The starting design is a nanobody modelled against the LigA protein of Streptomyces, possibly a single domain of it. It sits across a helical surface and a short loop of the target, using all three CDRs and part of its framework.

Target: MTVSKTPEQQWAATQKRLDGLKPAVARFTICDDLDLRSRLAQAKEDAADAENLLRNLTADDAPNRMLYEQRAETARTALAEAQKAFDAKAVVLRFTAIPRRELEELQAKHPASEQEESEGADFSINTFAPALISAASLDGMPVDYAQHCMDTWSSADARGLWQAAWSIQHAARTDLGKG

Starting design: DVQLVESGGGLVQAGGSLRVSCAASGRIDAGHIVGWFRQAPGKEREFVAAIDLFFRTKYYADSVKGRFTISRDSAKNTVYLQMNSLKPEDTAVYYCAASTVINIEDFFRPENIEYWGQGTQVTVSS

Modelled complex:
């Protein structure tokens, strides 16, 4: 037996579901141990290769299925060990989308100078980037530390930090029927 | 969904100038590197120029340095390639390219490009 809801009751239930949606989160992972990074990358490749071979077994290969399954299990175990070692040394920063209005207001506080506009900038990179990194940080990164990162980290690391904070602002949780 | 539309190609005499444009429809912004590749008949697609929309740094292949200038009009979301002192060896189809790669070295490789335009023909006669 079902109980019909009024339009007002149906909206209240829908609103509660909308209010409970989890925010989109981007992860930025940094690790200065190049050996751990290389081991993890290789273990991921080995595991992917082993799983692909298992998935693509043909009738001619069927007698060897247990061997391919054992290789895949060995590769998964090696990947888990490499992942654990990497996670013990890595630092993970997390970013989320901020409300649209807050993003627009924040960007408006950091307009590009005339020189920056002539170079193709949409906003003042030097002041907007650390402001957004801080505002979007789930780890509570203060703006002065975000500025420190942008000023002192390598170009690649600073750009990656910016990319994580910026890209999550545009990650849609919906599909408008494009597909 | 991002689309890149090139325009401005044509026929020009050696020593002349031409400007090609790449208009983006969709989200191309400070998370991207945008640039140009070209492909002459019988040759591989090769890097020409790029601009990092975050740092605004510009990059050029050695063969075009001093002759070509890349720029962006953020209001129109359009990237331009001004080509001066054109040579017959500049004859090619010019493709607009965009990617979210972090390192410019990755942008130099066509396999790392996420979005391509359909290309515009530039022909330089002797």
């Amino acid at each position: 037996m079902t109980v019909s809801k009024t339009p007002e009751q149906q909206w209240a239930a829908t609103q509660k579901r909308l209010d409970g949606l989890k925010p989109a989160v981007a992860r930025f992972t940094i690790c200065d141990d190049l050996d751990l990074r290389s081991r993890l990358a290789q273990a991921k490749e080995d595991a992917a290769d082993a799983e692909n071979l298992l998935r693509n077994l043909t009738a001619d290969d069927a007698p060897n299925r247990m061997l391919y399954e054992q290789r895949a299990e060995t590769a998964r175990t090696a990947l888990a060990e490499a992942q654990k070692a990497f996670d013990a040394k890595a630092v993970v920063l997390r970013f989320t989308a901020i409300p649209r209005r807050e993003l627009e207001e924040l960007q408006a506080k950091h307009p590009a100078s005339e020189q920056e506009e002539s170079e193709g900038a949409d906003f003042s990179i030097n002041t907007f980037a650390p402001a957004l990194i801080s505002a979007a940080s789930l780890d509570g990164m203060p703006v002065d530390y975000a500025q420190h990162c942008m000023d002192t980290w390598s170009s690649a690391d600073a750009r990656g930090l910016w990319q994580a904070a910026w890209s999550i602002q545009h990650a849609a949780r919906t599909d408008l029927g494009k597909g | 969904d991002v689309q890149l539309v090139e325009s401005g190609g044509g026929l020009v005499q050696a020593g002349g100038s031409l400007r090609v444009s790449c208009a983006a429809s969709g989200r191309i912004d400070a998370g991207h590197i945008v640039g140009w590749f070209r492909q002459a008949p019988g040759k591989e697609r090769e890097f020409v120029a790029a601009i990092d929309l975050f740092f605004r740094t510009k990059y050029y292949a050695d063969s075009v340095k001093g002759r070509f200038t890349i720029s962006r009009d953020s209001a129109k979301n359009t990237v331009y390639l001004q080509m001066n002192s054109l040579k017959p060896e500049d004859t090619a189809v010019y493709y607009c390219a965009a990617s979210t790669v972090i390192n410019i070295e990755d942008f130099f490789r066509p396999e790392n490009i996420e979005y391509w335009g359909q290309g515009t023909q530039v022909t330089v006669s002797s």

Numbering is sequential along each chain, not by an antibody scheme. The binder's CDR1 meets target F123, R159, W162, Q163, W166 and H170. CDR2 gathers around target R159, which forms a salt bridge with binder D52, and CDR3 reaches R159 and G160. Framework residues R72 and S74 lie against the target's G120 to F123 loop. Structures and effects alike are computed, not measured, with each outcome drawn from comparing predicted interfaces. Each variant is built on and compared with the best design so far, the incumbent.

The first variant is A30M/I102Q. Binder A30 in CDR1 rests on target F123 and makes a backbone hydrogen bond to W162, while I102 in CDR3 lies against target R159 and G160. Upon mutation, the complex is predicted to form far less readily, and the starting design stays. The variant has no reliable pose, so contacts cannot explain the loss or assign it to either mutation.

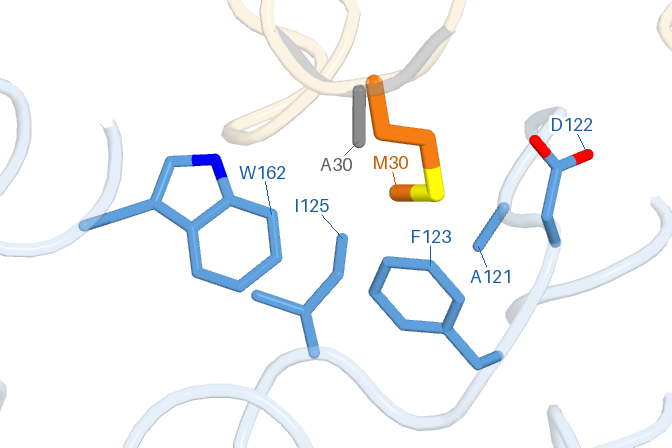
A30M is shown with the old side chain in gray, the new one in orange, and target A121, D122, F123, I125 and W162 in blue. Here and below, any dashes link polar atoms that lie close in one sampled model; only those that persist from model to model count as bonds in the text.

R27K/V101I changes a CDR1 arginine that leans on target H170 and a CDR3 valine that only grazes target R159. The pair is predicted to strongly disfavor complex formation and is dropped. Its placement on the target is uncertain. Both mutations are chemically conservative, and their effects cannot be separated.

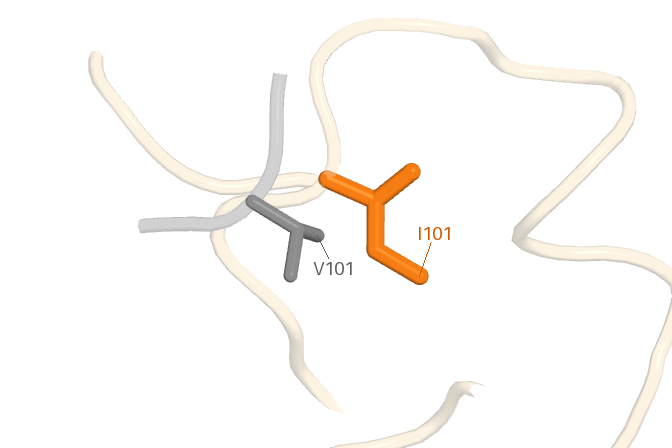
V101I is shown, with no target residue close enough to be drawn.

F54T replaces a CDR2 phenylalanine that contacts target I125, A129, M150, R159 and W162. When it is introduced, predicted binding improves, and this variant becomes the incumbent. T54 still touches I125, R159 and W162 and adds a hydrogen bond to R159. Elsewhere, binder F55 reaches target M150, I33 meets target R159, and R27 hydrogen bonds to target H170, while H32 loses its backbone bond to R159. The smaller, polar side chain may let the surrounding loops settle more favorably.

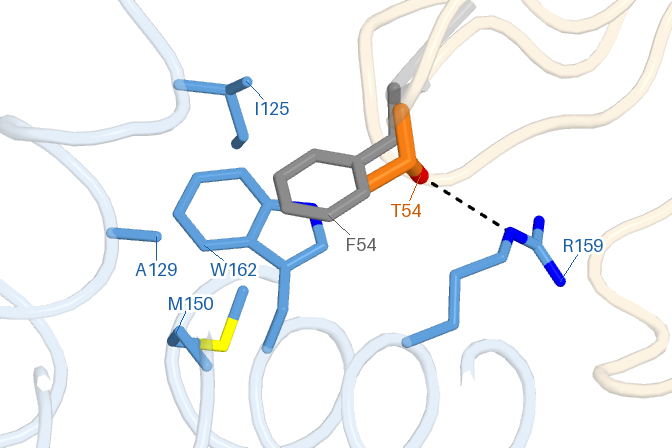
F54T is shown with target I125, A129, M150, R159 and W162.

D29Y alters a CDR1 aspartate that lies against target W166 and hydrogen bonds to it. Grafting it onto the incumbent greatly loosens the modelled grip, and D29 is kept. No dependable pose emerges. A short carboxylate can accept a hydrogen bond from tryptophan, and a bulky tyrosine may be unable to reproduce that geometry.

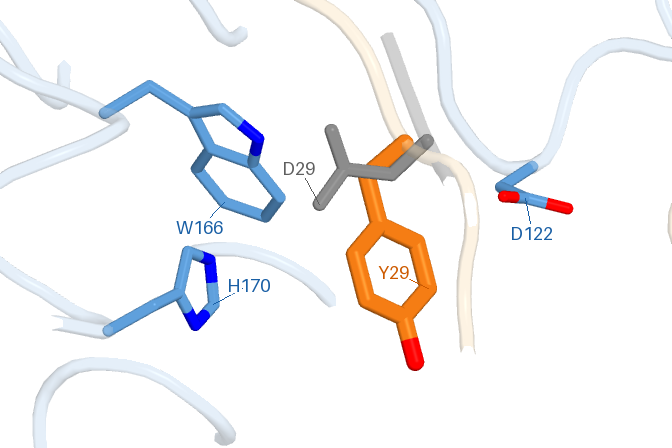
D29Y is shown with target D122, W166 and H170.

A30M is next tested alone, replacing the alanine beside target F123 and W162. Our model estimates that it leaves binding about the same, so the incumbent keeps A30. M30 preserves the backbone bond to W162 and spreads over target A121, D122, F123 and I125. There appears to be room for methionine, at least alongside T54, but the extra contact brings no clear benefit.

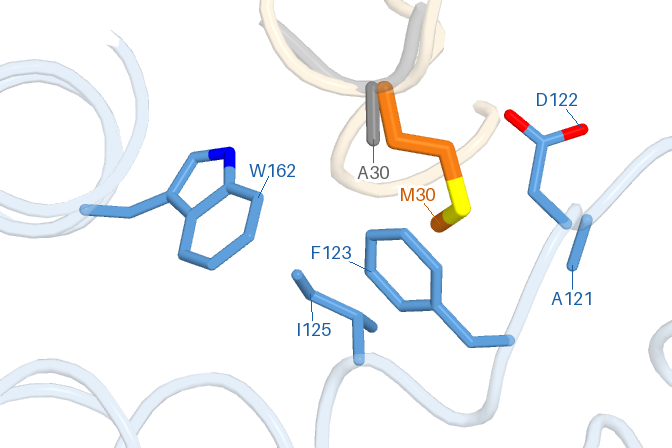
A30M is shown with target A121, D122, F123, I125 and W162.

T100Y changes a CDR3 threonine that makes a backbone hydrogen bond to target Q163. Upon this mutation, the complex is expected to form much less readily, and T100 stays. Y100 lies against target Q163 and S167, and the backbone bond passes to binder V101. Binder T54 gains a hydrogen bond to target W162, but both T54 and I33 lose contact with target R159. The large ring may shift the binder enough to disturb its other loops.

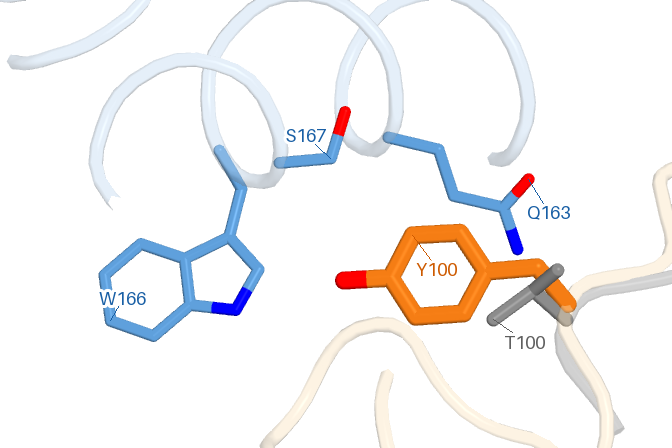
T100Y is shown with target Q163, W166 and S167.

T54K/R56G alters CDR2, where T54 touches target I125, R159 and W162, and R56 lies along target E116, E119 and A121, forming a salt bridge with E119. In the prediction, the pair heavily disfavors complex formation, and it is set aside. The variant cannot be placed with confidence. Lysine could be repelled by target R159, and glycine could slacken the loop, but neither effect is isolated.

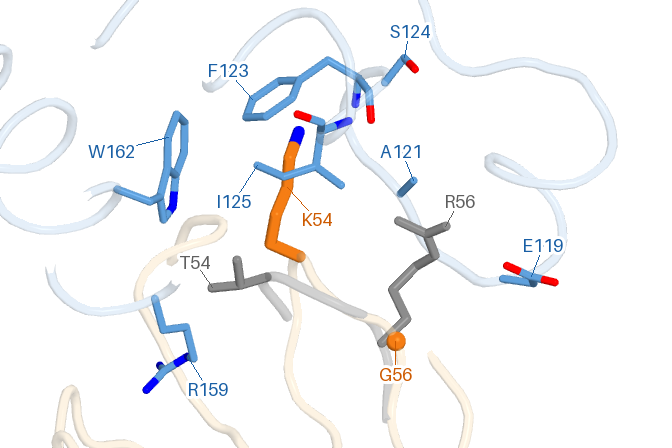
T54K/R56G is laid onto the earlier design's pose, with target E119, A121, F123, S124, I125, R159 and W162.

H32F/T54F replaces a CDR1 histidine that now only brushes target R159, and restores phenylalanine in place of the threonine beside target I125, R159 and W162. When both enter the incumbent, predicted binding declines sharply, so neither is kept. The pose is unresolved. Undoing the helpful F54T probably contributes, though the share due to H32F is unknown.

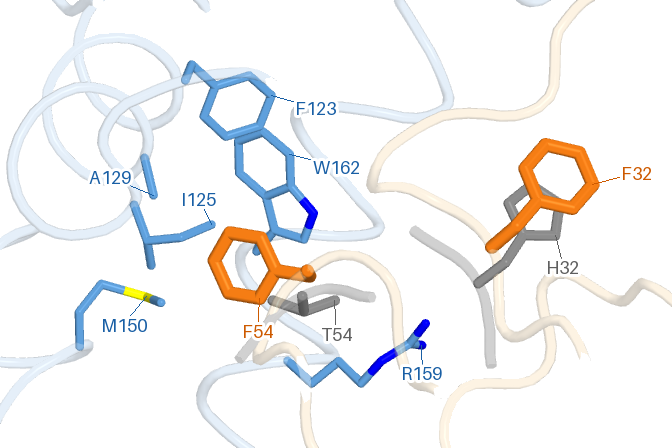
H32F/T54F is shown with target F123, I125, A129, M150, R159 and W162.

T54V swaps a hydroxyl for a methyl group on the residue that hydrogen bonds to target R159. Grafting it onto the incumbent loosens the computed grip severely, and T54 remains. No trustworthy pose is found. Because valine and threonine are nearly the same shape, polarity seems to matter in a small residue here. The original phenylalanine may have compensated for lacking a hydroxyl through broader packing.

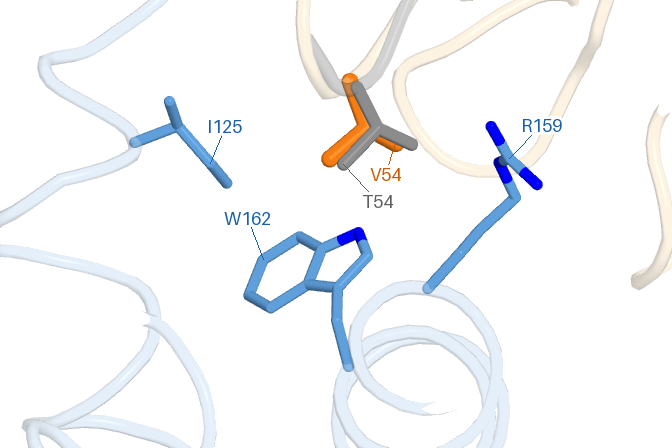
T54V is shown with target I125, R159 and W162.

R27H changes the CDR1 arginine that rests on target H170 and hydrogen bonds to it. Our model estimates that it greatly diminishes binding, and R27 is retained. H27 makes no consistent contact with the target, and framework S74 loses touch with target G120. Histidine probably lacks the reach to hold this edge of the interface.

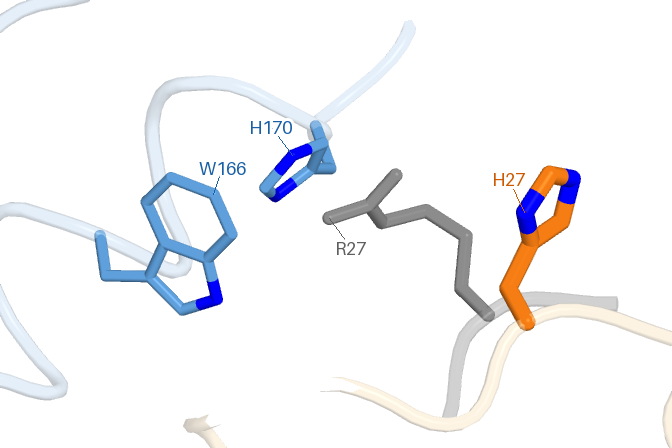
R27H is shown with target W166 and H170.

T100H returns to the CDR3 threonine with the backbone bond to target Q163. Upon this mutation, the modelled complex forms far less readily, leaving the incumbent in place. H100 only skims target Q163 and S167, and binder I33 and T54 again part from target R159. Together with the tyrosine result, this suggests that a ring fits poorly where threonine lets the backbone approach Q163.

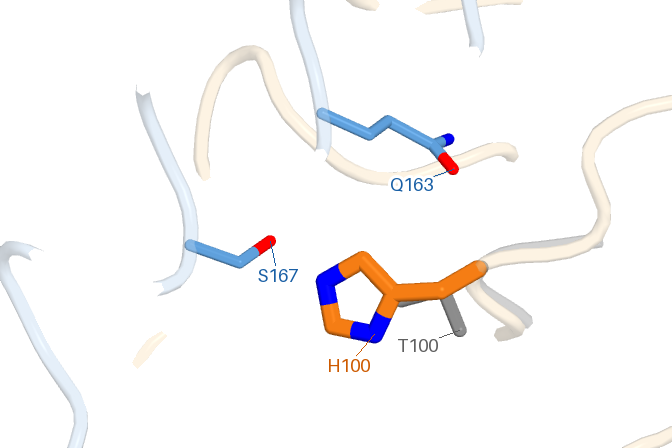
T100H is shown with target Q163 and S167.

A30L/R56I replaces the alanine next to target F123 and W162 and the arginine paired with target E119. The combination is expected to strongly disfavor complex formation and is discarded. It yields no credible pose. Either branched side chain might fit poorly near the target loop, but the cause remains open.

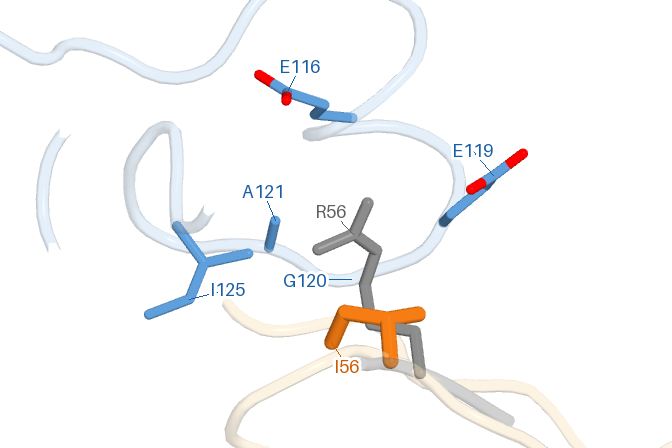
R56I is shown with target E116, E119, G120, A121 and I125.

H32Y changes only the CDR1 histidine at the fringe of target R159. When it is introduced, predicted binding falls steeply, and H32 stays. Y32 finds no stable partner on the target, while binder I33 and T54 lose their contacts with R159. Position 32 may help shape the binder's loops in a way that a larger ring upsets, which would also fit H32F/T54F.

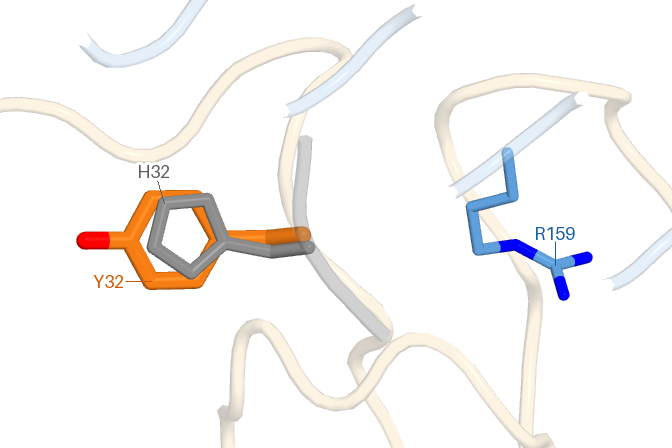
H32Y is shown with target R159.

G31L/I102V alters a CDR1 glycine with backbone bonds to target R159 and Q163, and the CDR3 isoleucine that now touches target A156 and G160 and makes a backbone bond to R159. Grafting the pair onto the incumbent greatly weakens its predicted grip, so it is not carried forward. The binding mode is uncertain. Leucine may obstruct the close approach that glycine permits, although a cost from I102V cannot be excluded.

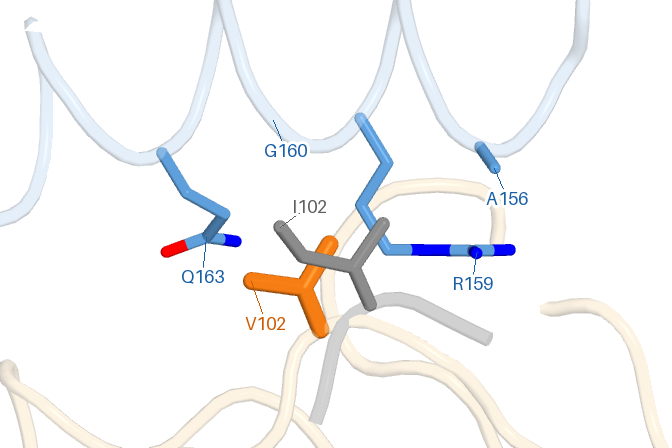
I102V is shown with target A156, R159, G160 and Q163.

G31R/D52G changes the same glycine and the CDR2 aspartate that forms a salt bridge with target R159. Our model estimates a large drop in binding, and the incumbent stands. There is no reliable pose to inspect. Adding a positive charge and removing a negative one near R159 could each be unfavorable, as could crowding at position 31.

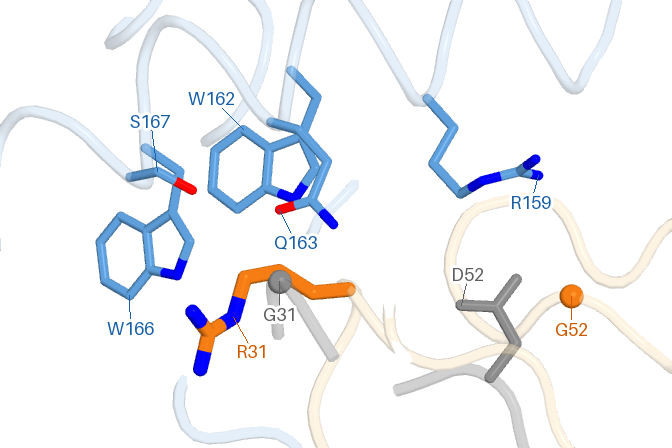
G31R/D52G is shown with target R159, W162, Q163, W166 and S167.

R56L/I102Q replaces the CDR2 arginine along target E116, E119 and A121 and the CDR3 isoleucine beside target A156, R159 and G160. Upon these mutations, the complex is predicted to form more readily, and the variant becomes the incumbent. L56 lies against E119 and A121 without the salt bridge. Q102 keeps the contacts of isoleucine and adds a hydrogen bond to the backbone of A156, while binder V101 gains a backbone bond to target Q163.

These new bonds may underlie the gain, but neither mutation can be credited alone. Binder I33 and T54 lose contact with target R159 here too, so that loss alone is unlikely to explain the declines at positions 32 and 100. I102Q also appears in the much poorer A30M/I102Q variant, which suggests that the accompanying residues matter.

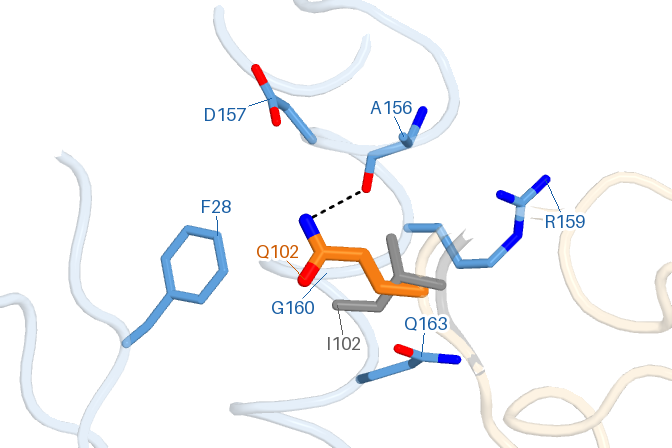
I102Q is shown with target F28, A156, D157, R159, G160 and Q163.

The best design overall is F54T/R56L/I102Q. Its modelled interface is confident, and its predicted binding is far better than that of the starting design.

Final design: DVQLVESGGGLVQAGGSLRVSCAASGRIDAGHIVGWFRQAPGKEREFVAAIDLTFLTKYYADSVKGRFTISRDSAKNTVYLQMNSLKPEDTAVYYCAASTVQNIEDFFRPENIEYWGQGTQVTVSS

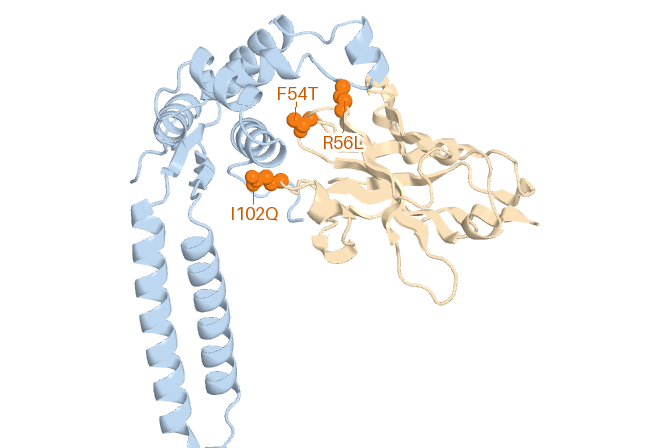
The whole final complex is shown with the target in pale blue, the binder in pale orange, and the side chains that differ from the start as orange spheres.

The predictions favor a binder that meets target R159 with an acidic D52 and an aromatic F55, and that approaches target Q163 through backbone bonds from G31, T100 and V101. In CDR1, they favor a long arginine at 27 for target H170 and an aspartate at 29 for target W166. Alanine suffices at 30, where methionine is tolerated. Position 54 does best with a small, polar threonine against target I125 and W162. Leucine at 56 and glutamine at 102 are favored as a pair, the former lying on target E119 and A121 and the latter bonding to the backbone of target A156. Framework R72 and S74 hold the target loop through polar contacts, although they, like F55, are not varied here.

The predictions argue against rings at 100, tyrosine at 29 or 32, histidine at 27 and valine at 54. Large residues at 31 and removal of D52 also look risky, though that evidence comes only from paired mutations. Overall, the modelled interface favors close backbone approach and well-placed polar groups over added bulk.